User: The target is the methicillin resistance regulatory protein MecI from Bacteroidales.

Target sequence: MGKQGTLTKAEMQVMNILWSLPSMKGTISDVLEGYGEKKPAYTTVATFMKILLNKGYVGFEKLKGTKTQCYYPLITKQEYTRKVLDGVKEDLFGGSLSSLVRFFVKEERISEEELKEMLEMVERQGDAPRRA

Starting minibinder: SKEMERELNKVIDQIIEIGEYLDDYPEFLADSEAIKKLIKLAKELKALKKNNPGDEEQAIKIIKEFAKVLLN

This is the structural model for those sequences.
């Protein structure tokens, strides 16, 4: 299973509105109301909703007796925050920090305890879905 | 050494950038102790770079704590 991508600011705005709705679900019109005074066009929100659906962030169900779709988040705001932090982890531990730890070892600027600790940090980063 | 100093500066700059990224998006991320602490540590590292650029020991200490918070 692949890692879900992070969102653009426009896409995050739609998700934040969905997370803030009383039942955590709504139609395109419900989401439009969440923008307040500076509403985008209906079709703009519909496009973002399709993107979010394709990225696996939202699901939908038909309102009974209508053709109208009601959308809901498939992940919580907390889960999305975790995805952001996982990306930060991957960027840091997959590059600069690993290089720095290697220099610390080479130049003997690190105690045996610190070395073990930093190596564990690098190894725990490898528990994410990424295989390098 | 010059090589270690360059790698240390790369990590410092990367953490500062990460902190600014997280601080730009506070309303879109869940309010969490971890996010707040990461932002705080990055700001401390930025202040250290400005005020005490030669203090490698303190920089390494902040980097280590940043990594621990990020992994937990």
């Amino acid at each position: 299973m692949g890692k879900q991508g992070t969102l653009t600011k426009a896409e995050m705005q739609v998700m934040n509105i969905l997370w803030s709705l009383p039942s955590m679900k709504g139609t395109i019109s419900d989401v439009l109301e969440g923008y307040g005074e500076k509403k985008p066009a209906y079709t703009t929100v519909a496009t973002f909703m399709k993107i979010l659906l394709n990225k696996g962030y939202v699901g939908f169900e038909k309102l009974k007796g209508t053709k109208t779709q009601c959308y809901y988040p498939l992940i919580t705001k907390q889960e999305y925050t975790r995805k952001v932090l996982d990306g930060v982890k991957e960027d840091l531990f997959g590059g600069s920090l690993s290089s720095l730890v290697r220099f610390f070892v080479k130049e003997e600027r690190i105690s045996e305890e610190e070395l073990k600790e930093m190596l564990e940090m690098v190894e725990r980063q490898g528990d994410a879905p990424r295989r390098a | 050494s010059k090589e270690m100093e360059r790698e240390l500066n790369k990590v410092i700059d990367q953490i500062i950038e990460i902190g600014e990224y997280l601080d730009d998006y506070p309303e879109f991320l869940a309010d969490s102790e971890a996010i707040k602490k990461l932002i705080k540590l990055a700001k401390e590292l930025k202040a250290l770079k400005k005020n005490n650029p030669g203090d490698e020991e303190q920089a390494i200490k902040i980097i280590k704590e940043f990594a621990k918070v990020l992994l937990n």

All structures and outcomes here are computed predictions, with no confirmation by experiment. What do the binder mutations Q14T and A30I do in the first round?

Model: Q14 touches target L92 and hydrogen-bonds to S96 and the D91 backbone. Loop residue A30 meets target K77, Q78 and T81. The pair is expected to make little difference, so the starting design remains the template. T14 keeps the S96 bond, which may suffice, while I30 has no steady contact.

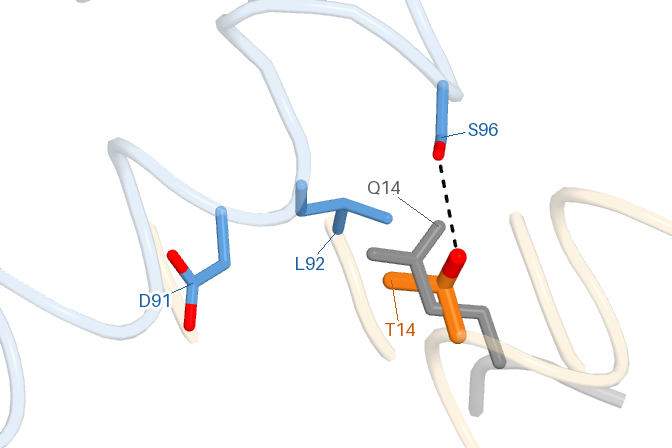
Q14T is shown near target D91, L92 and S96, with the old side chain gray, the new orange and target residues blue. Throughout, dashed lines are the polar contacts of just the one model drawn; the text counts only contacts that most of the models share.

User: What about Y25W and K68N?

Model: Y25 in helix 1 touches target K9, while K68 in helix 3 meets target M121 and forms a salt bridge with E117. No real change is predicted. W25 reaches target T8, K9 and M12, and N68 only grazes R124, so a gain and a loss may cancel.

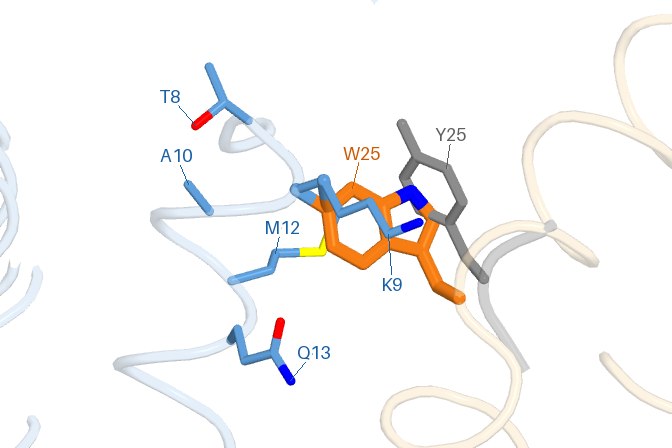
Y25W is shown with target T8, K9 and M12.

User: And E3D with L29V?

Model: E3 rests on target F103, and loop residue L29 on Y80, T81 and V84. This variant comes out about level. D3 keeps its contact, while the shorter V29 merely brushes T81, a loss the interface apparently tolerates.

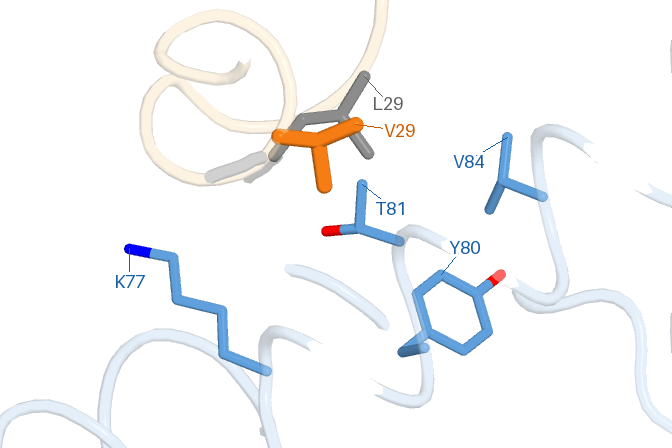
L29V is shown with target Y80, T81 and V84.

User: How do E56H and L71M fare?

Model: Both lie in helix 3, where E56 has no steady target contact and L71 meets target F93, M121 and R124. The pair is expected to help and enters the template. M71 keeps those partners, H56 gains none, and binder E17 now touches target M1. Flexible methionine may fit better, but neither mutation is tested alone.

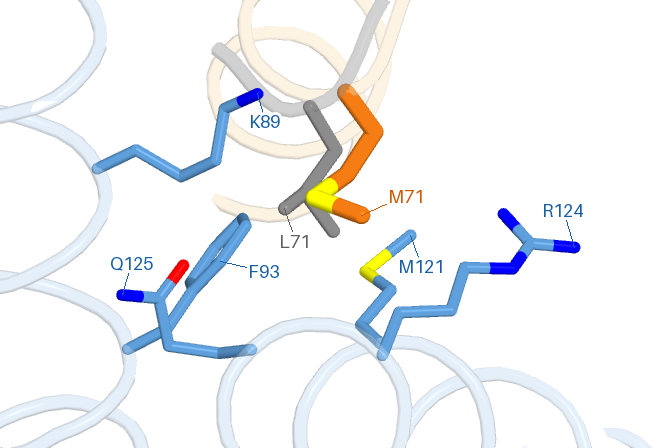
L71M is shown with target F93, M121 and R124.

User: What happens with Q14M and E17L?

Model: In helix 1, Q14 hydrogen-bonds to target D91 and S96, and E17 touches target M1. Together these mutations are expected to hurt, so the template stays. M14 lies against L92 and S96 without hydrogen bonds, and L17 loses M1. Since threonine kept one bond, losing both may matter, though E17L could contribute.

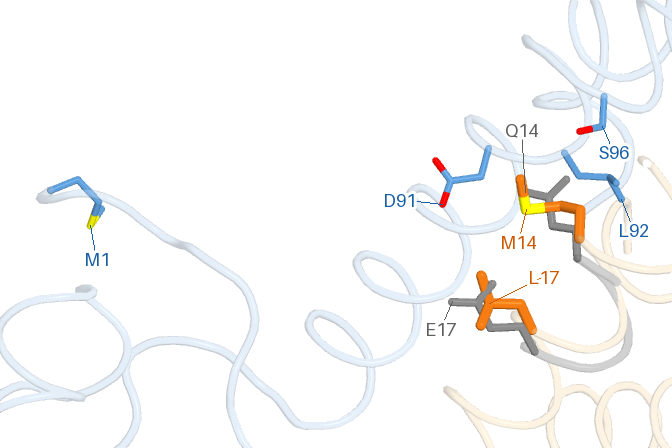
Q14M and E17L are shown with target M1, D91, L92 and S96.

User: What about P26K with K68N?

Model: P26 has no steady target contact, and K68 in this template touches only target M121. The combination is expected to help, and both carry forward. K26 gains no partner and N68 skims M121, so the contacts don't explain it. Removing proline might ease helix 1, but that change is not isolated.

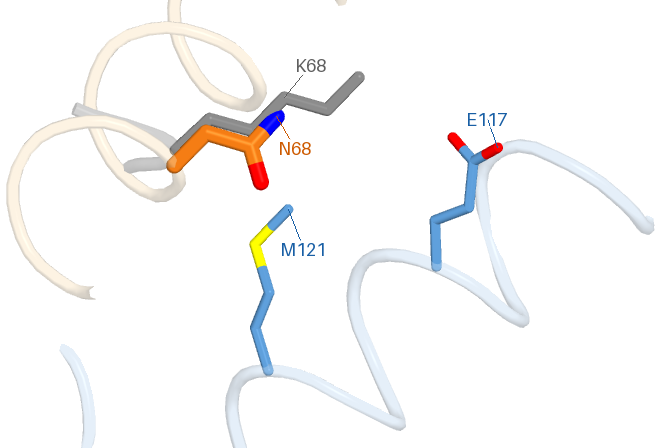
K68N is shown with target E117 and M121.

User: And D24Y with F28M?

Model: D24 forms a salt bridge with target K9, and F28 nestles against K9, M12, Q13 and N16. This round is expected to hurt, and neither mutation is kept. Y24 touches K9 and makes a backbone hydrogen bond to it, while M28 loses K9. The missing charge pair, the missing ring at 28, or both may be responsible.

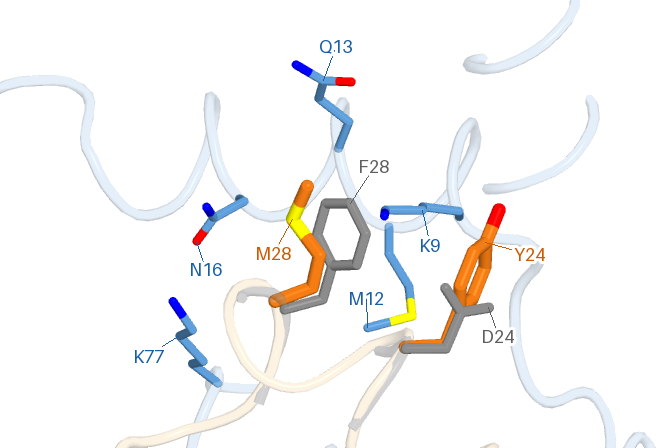
F28M and D24Y are shown with target K9, M12, Q13 and N16.

User: How about E3W and F28E?

Model: E3 touches target F103, while F28 covers the patch from target K9 to N16. The prediction is that they hurt. W3 stays on F103, but E28 retains only K9 and M12. Both rounds replacing F28 fare worse, suggesting this patch prefers a broad aromatic ring, although each includes another mutation.

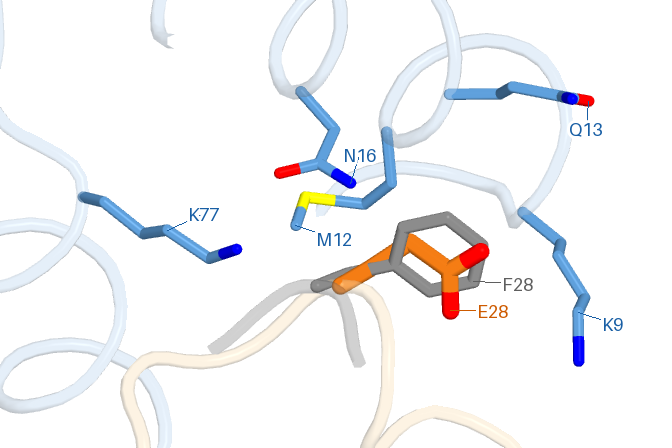
F28E is shown with target K9, M12, Q13 and N16.

User: What do M4V and Y21F do?

Model: In helix 1, M4 contacts target F103 and F104, and Y21 contacts target M1. The expected effect is neutral, leaving the template unchanged. V4 keeps both partners, so a smaller hydrophobic residue seems adequate. F21 shifts to target T6 and V84.

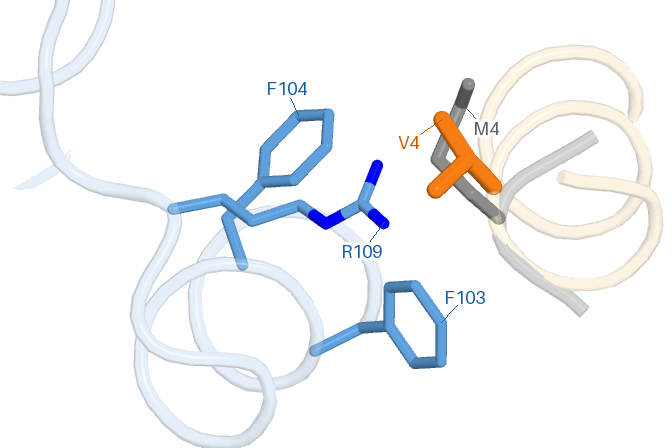
M4V is shown with target F103, F104 and R109.

User: And L29E with I63P?

Model: L29 sits against target Y80, T81 and V84, and I63 in helix 3 grazes target L97. These are expected to hurt badly. No reliable binding pose emerges, so new contacts cannot be assigned. A charge on a largely nonpolar patch could be costly, as could a proline disrupting the helix.

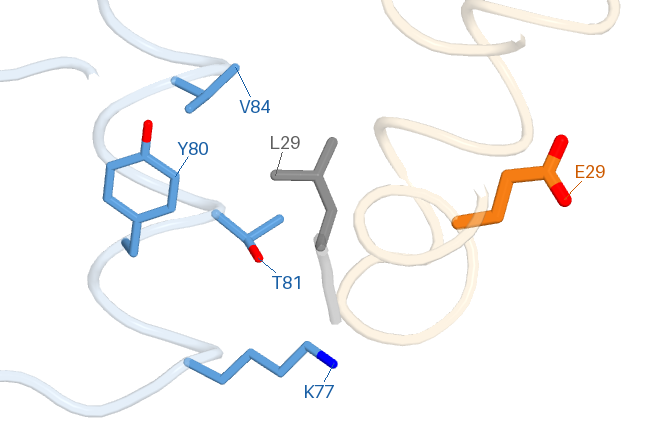
L29E, laid onto the earlier design's pose, is shown with target Y80, T81 and V84.

User: What about K64I and N68W?

Model: K64 makes a salt bridge with target E117, and N68 brushes target M121. Predicted binding holds about steady. I64 meets target E114, while W68 and binder A67 contact M121, which binder M71 loses. The new packing may offset the lost salt bridge.

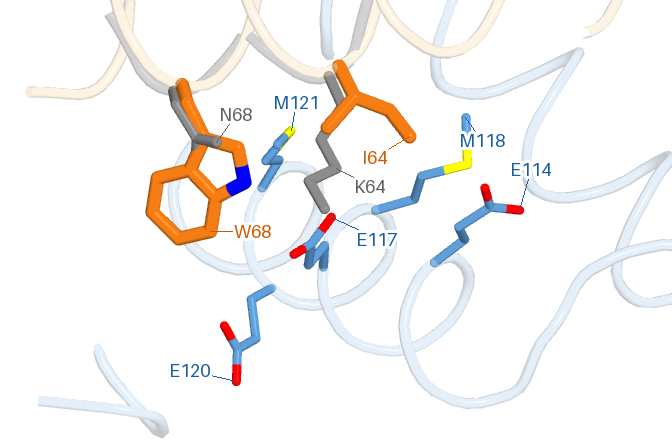
K64I and N68W are shown with target E114, E117 and M121.

User: How do A30K and A67L fare?

Model: A30 touches target K77, Q78 and T81, with a backbone hydrogen bond to T81. A67 in helix 3 touches target F93. The pair is expected to hurt. K30 loses its contacts, while L67 reaches target L92, F93, L97 and M121. A30I also lost its contacts, without evident cost, so repulsion near target K77 or crowding by leucine seems a likelier cause.

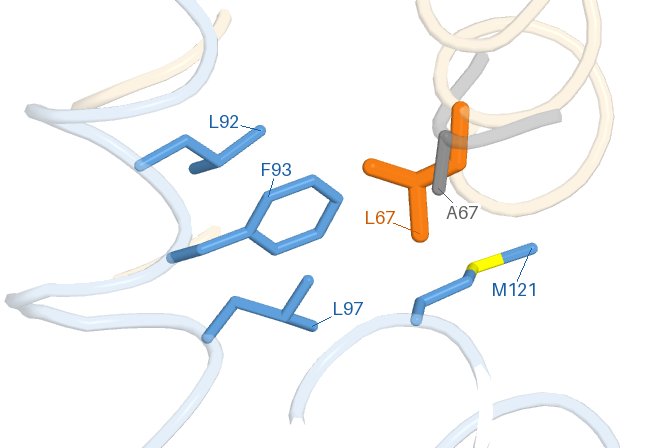
A67L is shown with target L92, F93, L97 and M121.

User: And E3K with I18L?

Model: E3 meets target F103, and I18 in helix 1 meets target M1 and V88. They should neither help nor hurt appreciably. Both replacements keep those partners, suggesting that charge matters little at 3 and either isomer fits at 18.

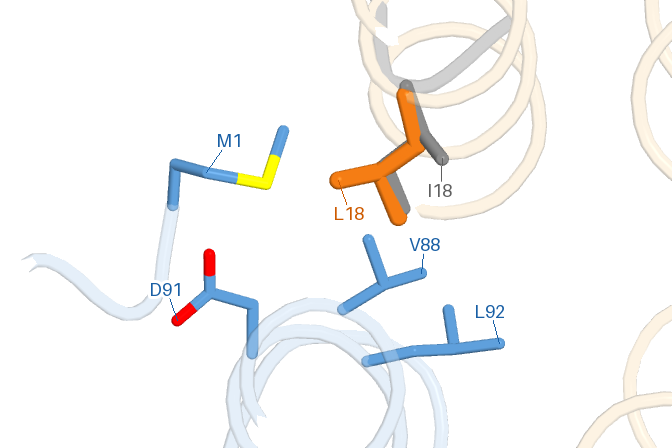
I18L is shown with target M1 and V88.

User: What happens with E7M and F66I?

Model: E7 in helix 1 touches target L100, and F66 in helix 3 touches target L92. Little change is expected. M7 spreads across target S99, L100 and F103, while I66 scarcely reaches L92, possibly an even trade.

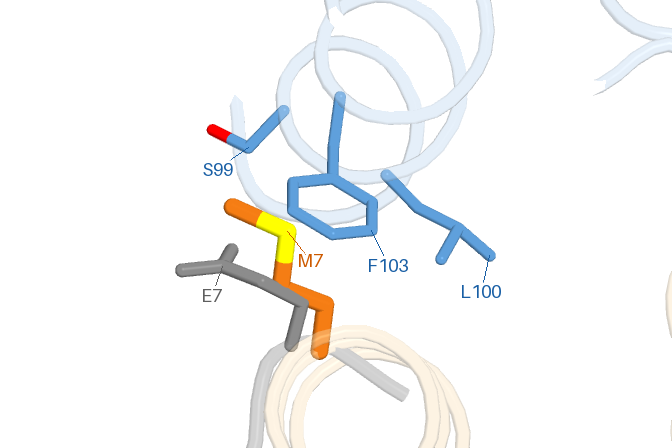
E7M is shown with target S99, L100 and F103.

User: How about E3F and I60L?

Model: E3 lies against target F103, and I60 in helix 3 against F104. The prediction roughly matches the template. Both contacts persist, probably because leucine resembles isoleucine and position 3 is permissive.

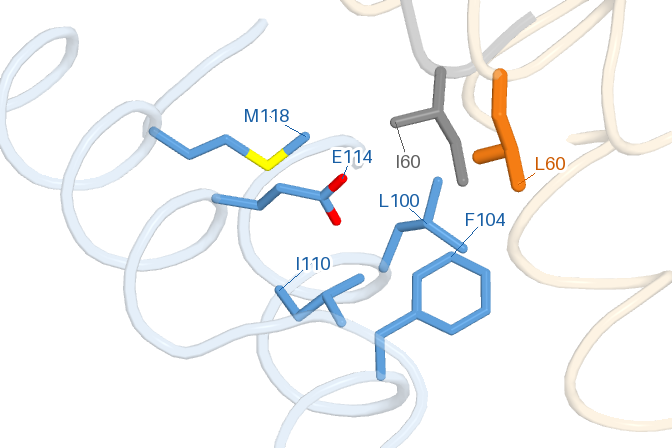
I60L is shown with target L100 and F104.

User: And V11E with Y21F?

Model: V11 in helix 1 tucks against target S96, L97 and L100, and Y21 touches target M1. This pair is expected to hurt. E11 keeps only L100, and F21 moves to target V84. Y21F was tolerated alongside M4V, so a charge among the target's leucines is the likelier problem.

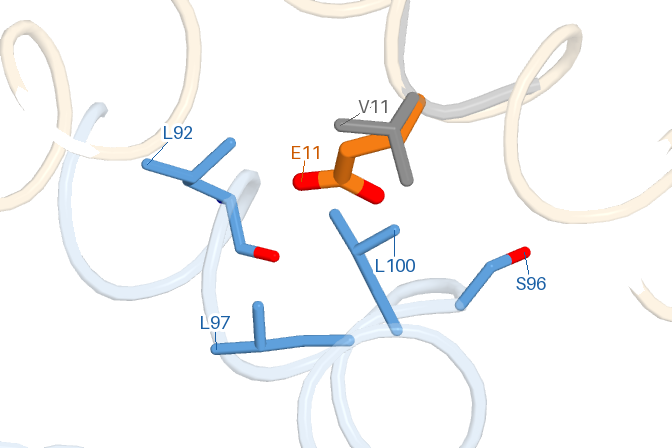
V11E is shown with target S96, L97 and L100, with the old binder laid onto the new pose.

User: Which design is best overall?

Model: The template carrying P26K, E56H, K68N and L71M is predicted to be far better than the start, with a confidently modelled interface.

Its sequence: SKEMERELNKVIDQIIEIGEYLDDYKEFLADSEAIKKLIKLAKELKALKKNNPGDHEQAIKIIKEFANVLMN

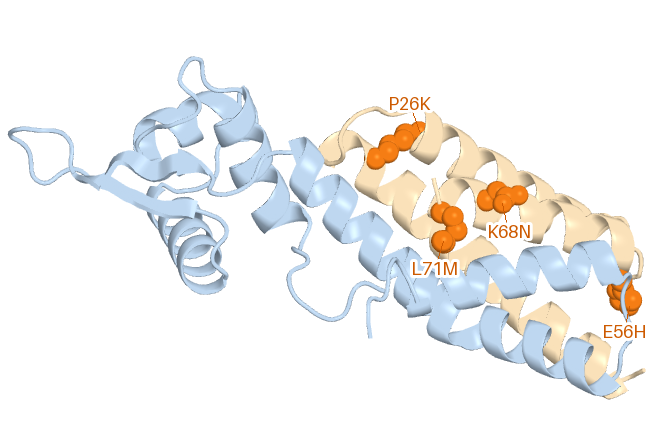
The whole complex shows the target in pale blue and the binder in pale orange, with side chains that differ from the start as orange spheres.

User: What does this target want from a binder?

Model: The predictions favor a hydrophobic face, with binder positions 4, 8, 11 and 60 against target L97, L100, F103 and F104, and positions 15, 18, 66, 67, 70 and 71 around target V88, L92, F93 and M121. Beside it, they favor an aromatic ring at binder 28, an acid at 24 facing target K9, a hydrogen-bonding side chain at 14 and a nonpolar one at 29. They also favor keeping H56 with M71 and K26 with N68, though contacts don't explain those gains. Position 3 accepts varied chemistry.

The predictions argue against glutamate at binder 11, 28 or 29, proline at 63, and lysine at 30 combined with leucine at 67. Because every round pairs mutations, each single-position preference remains an inference.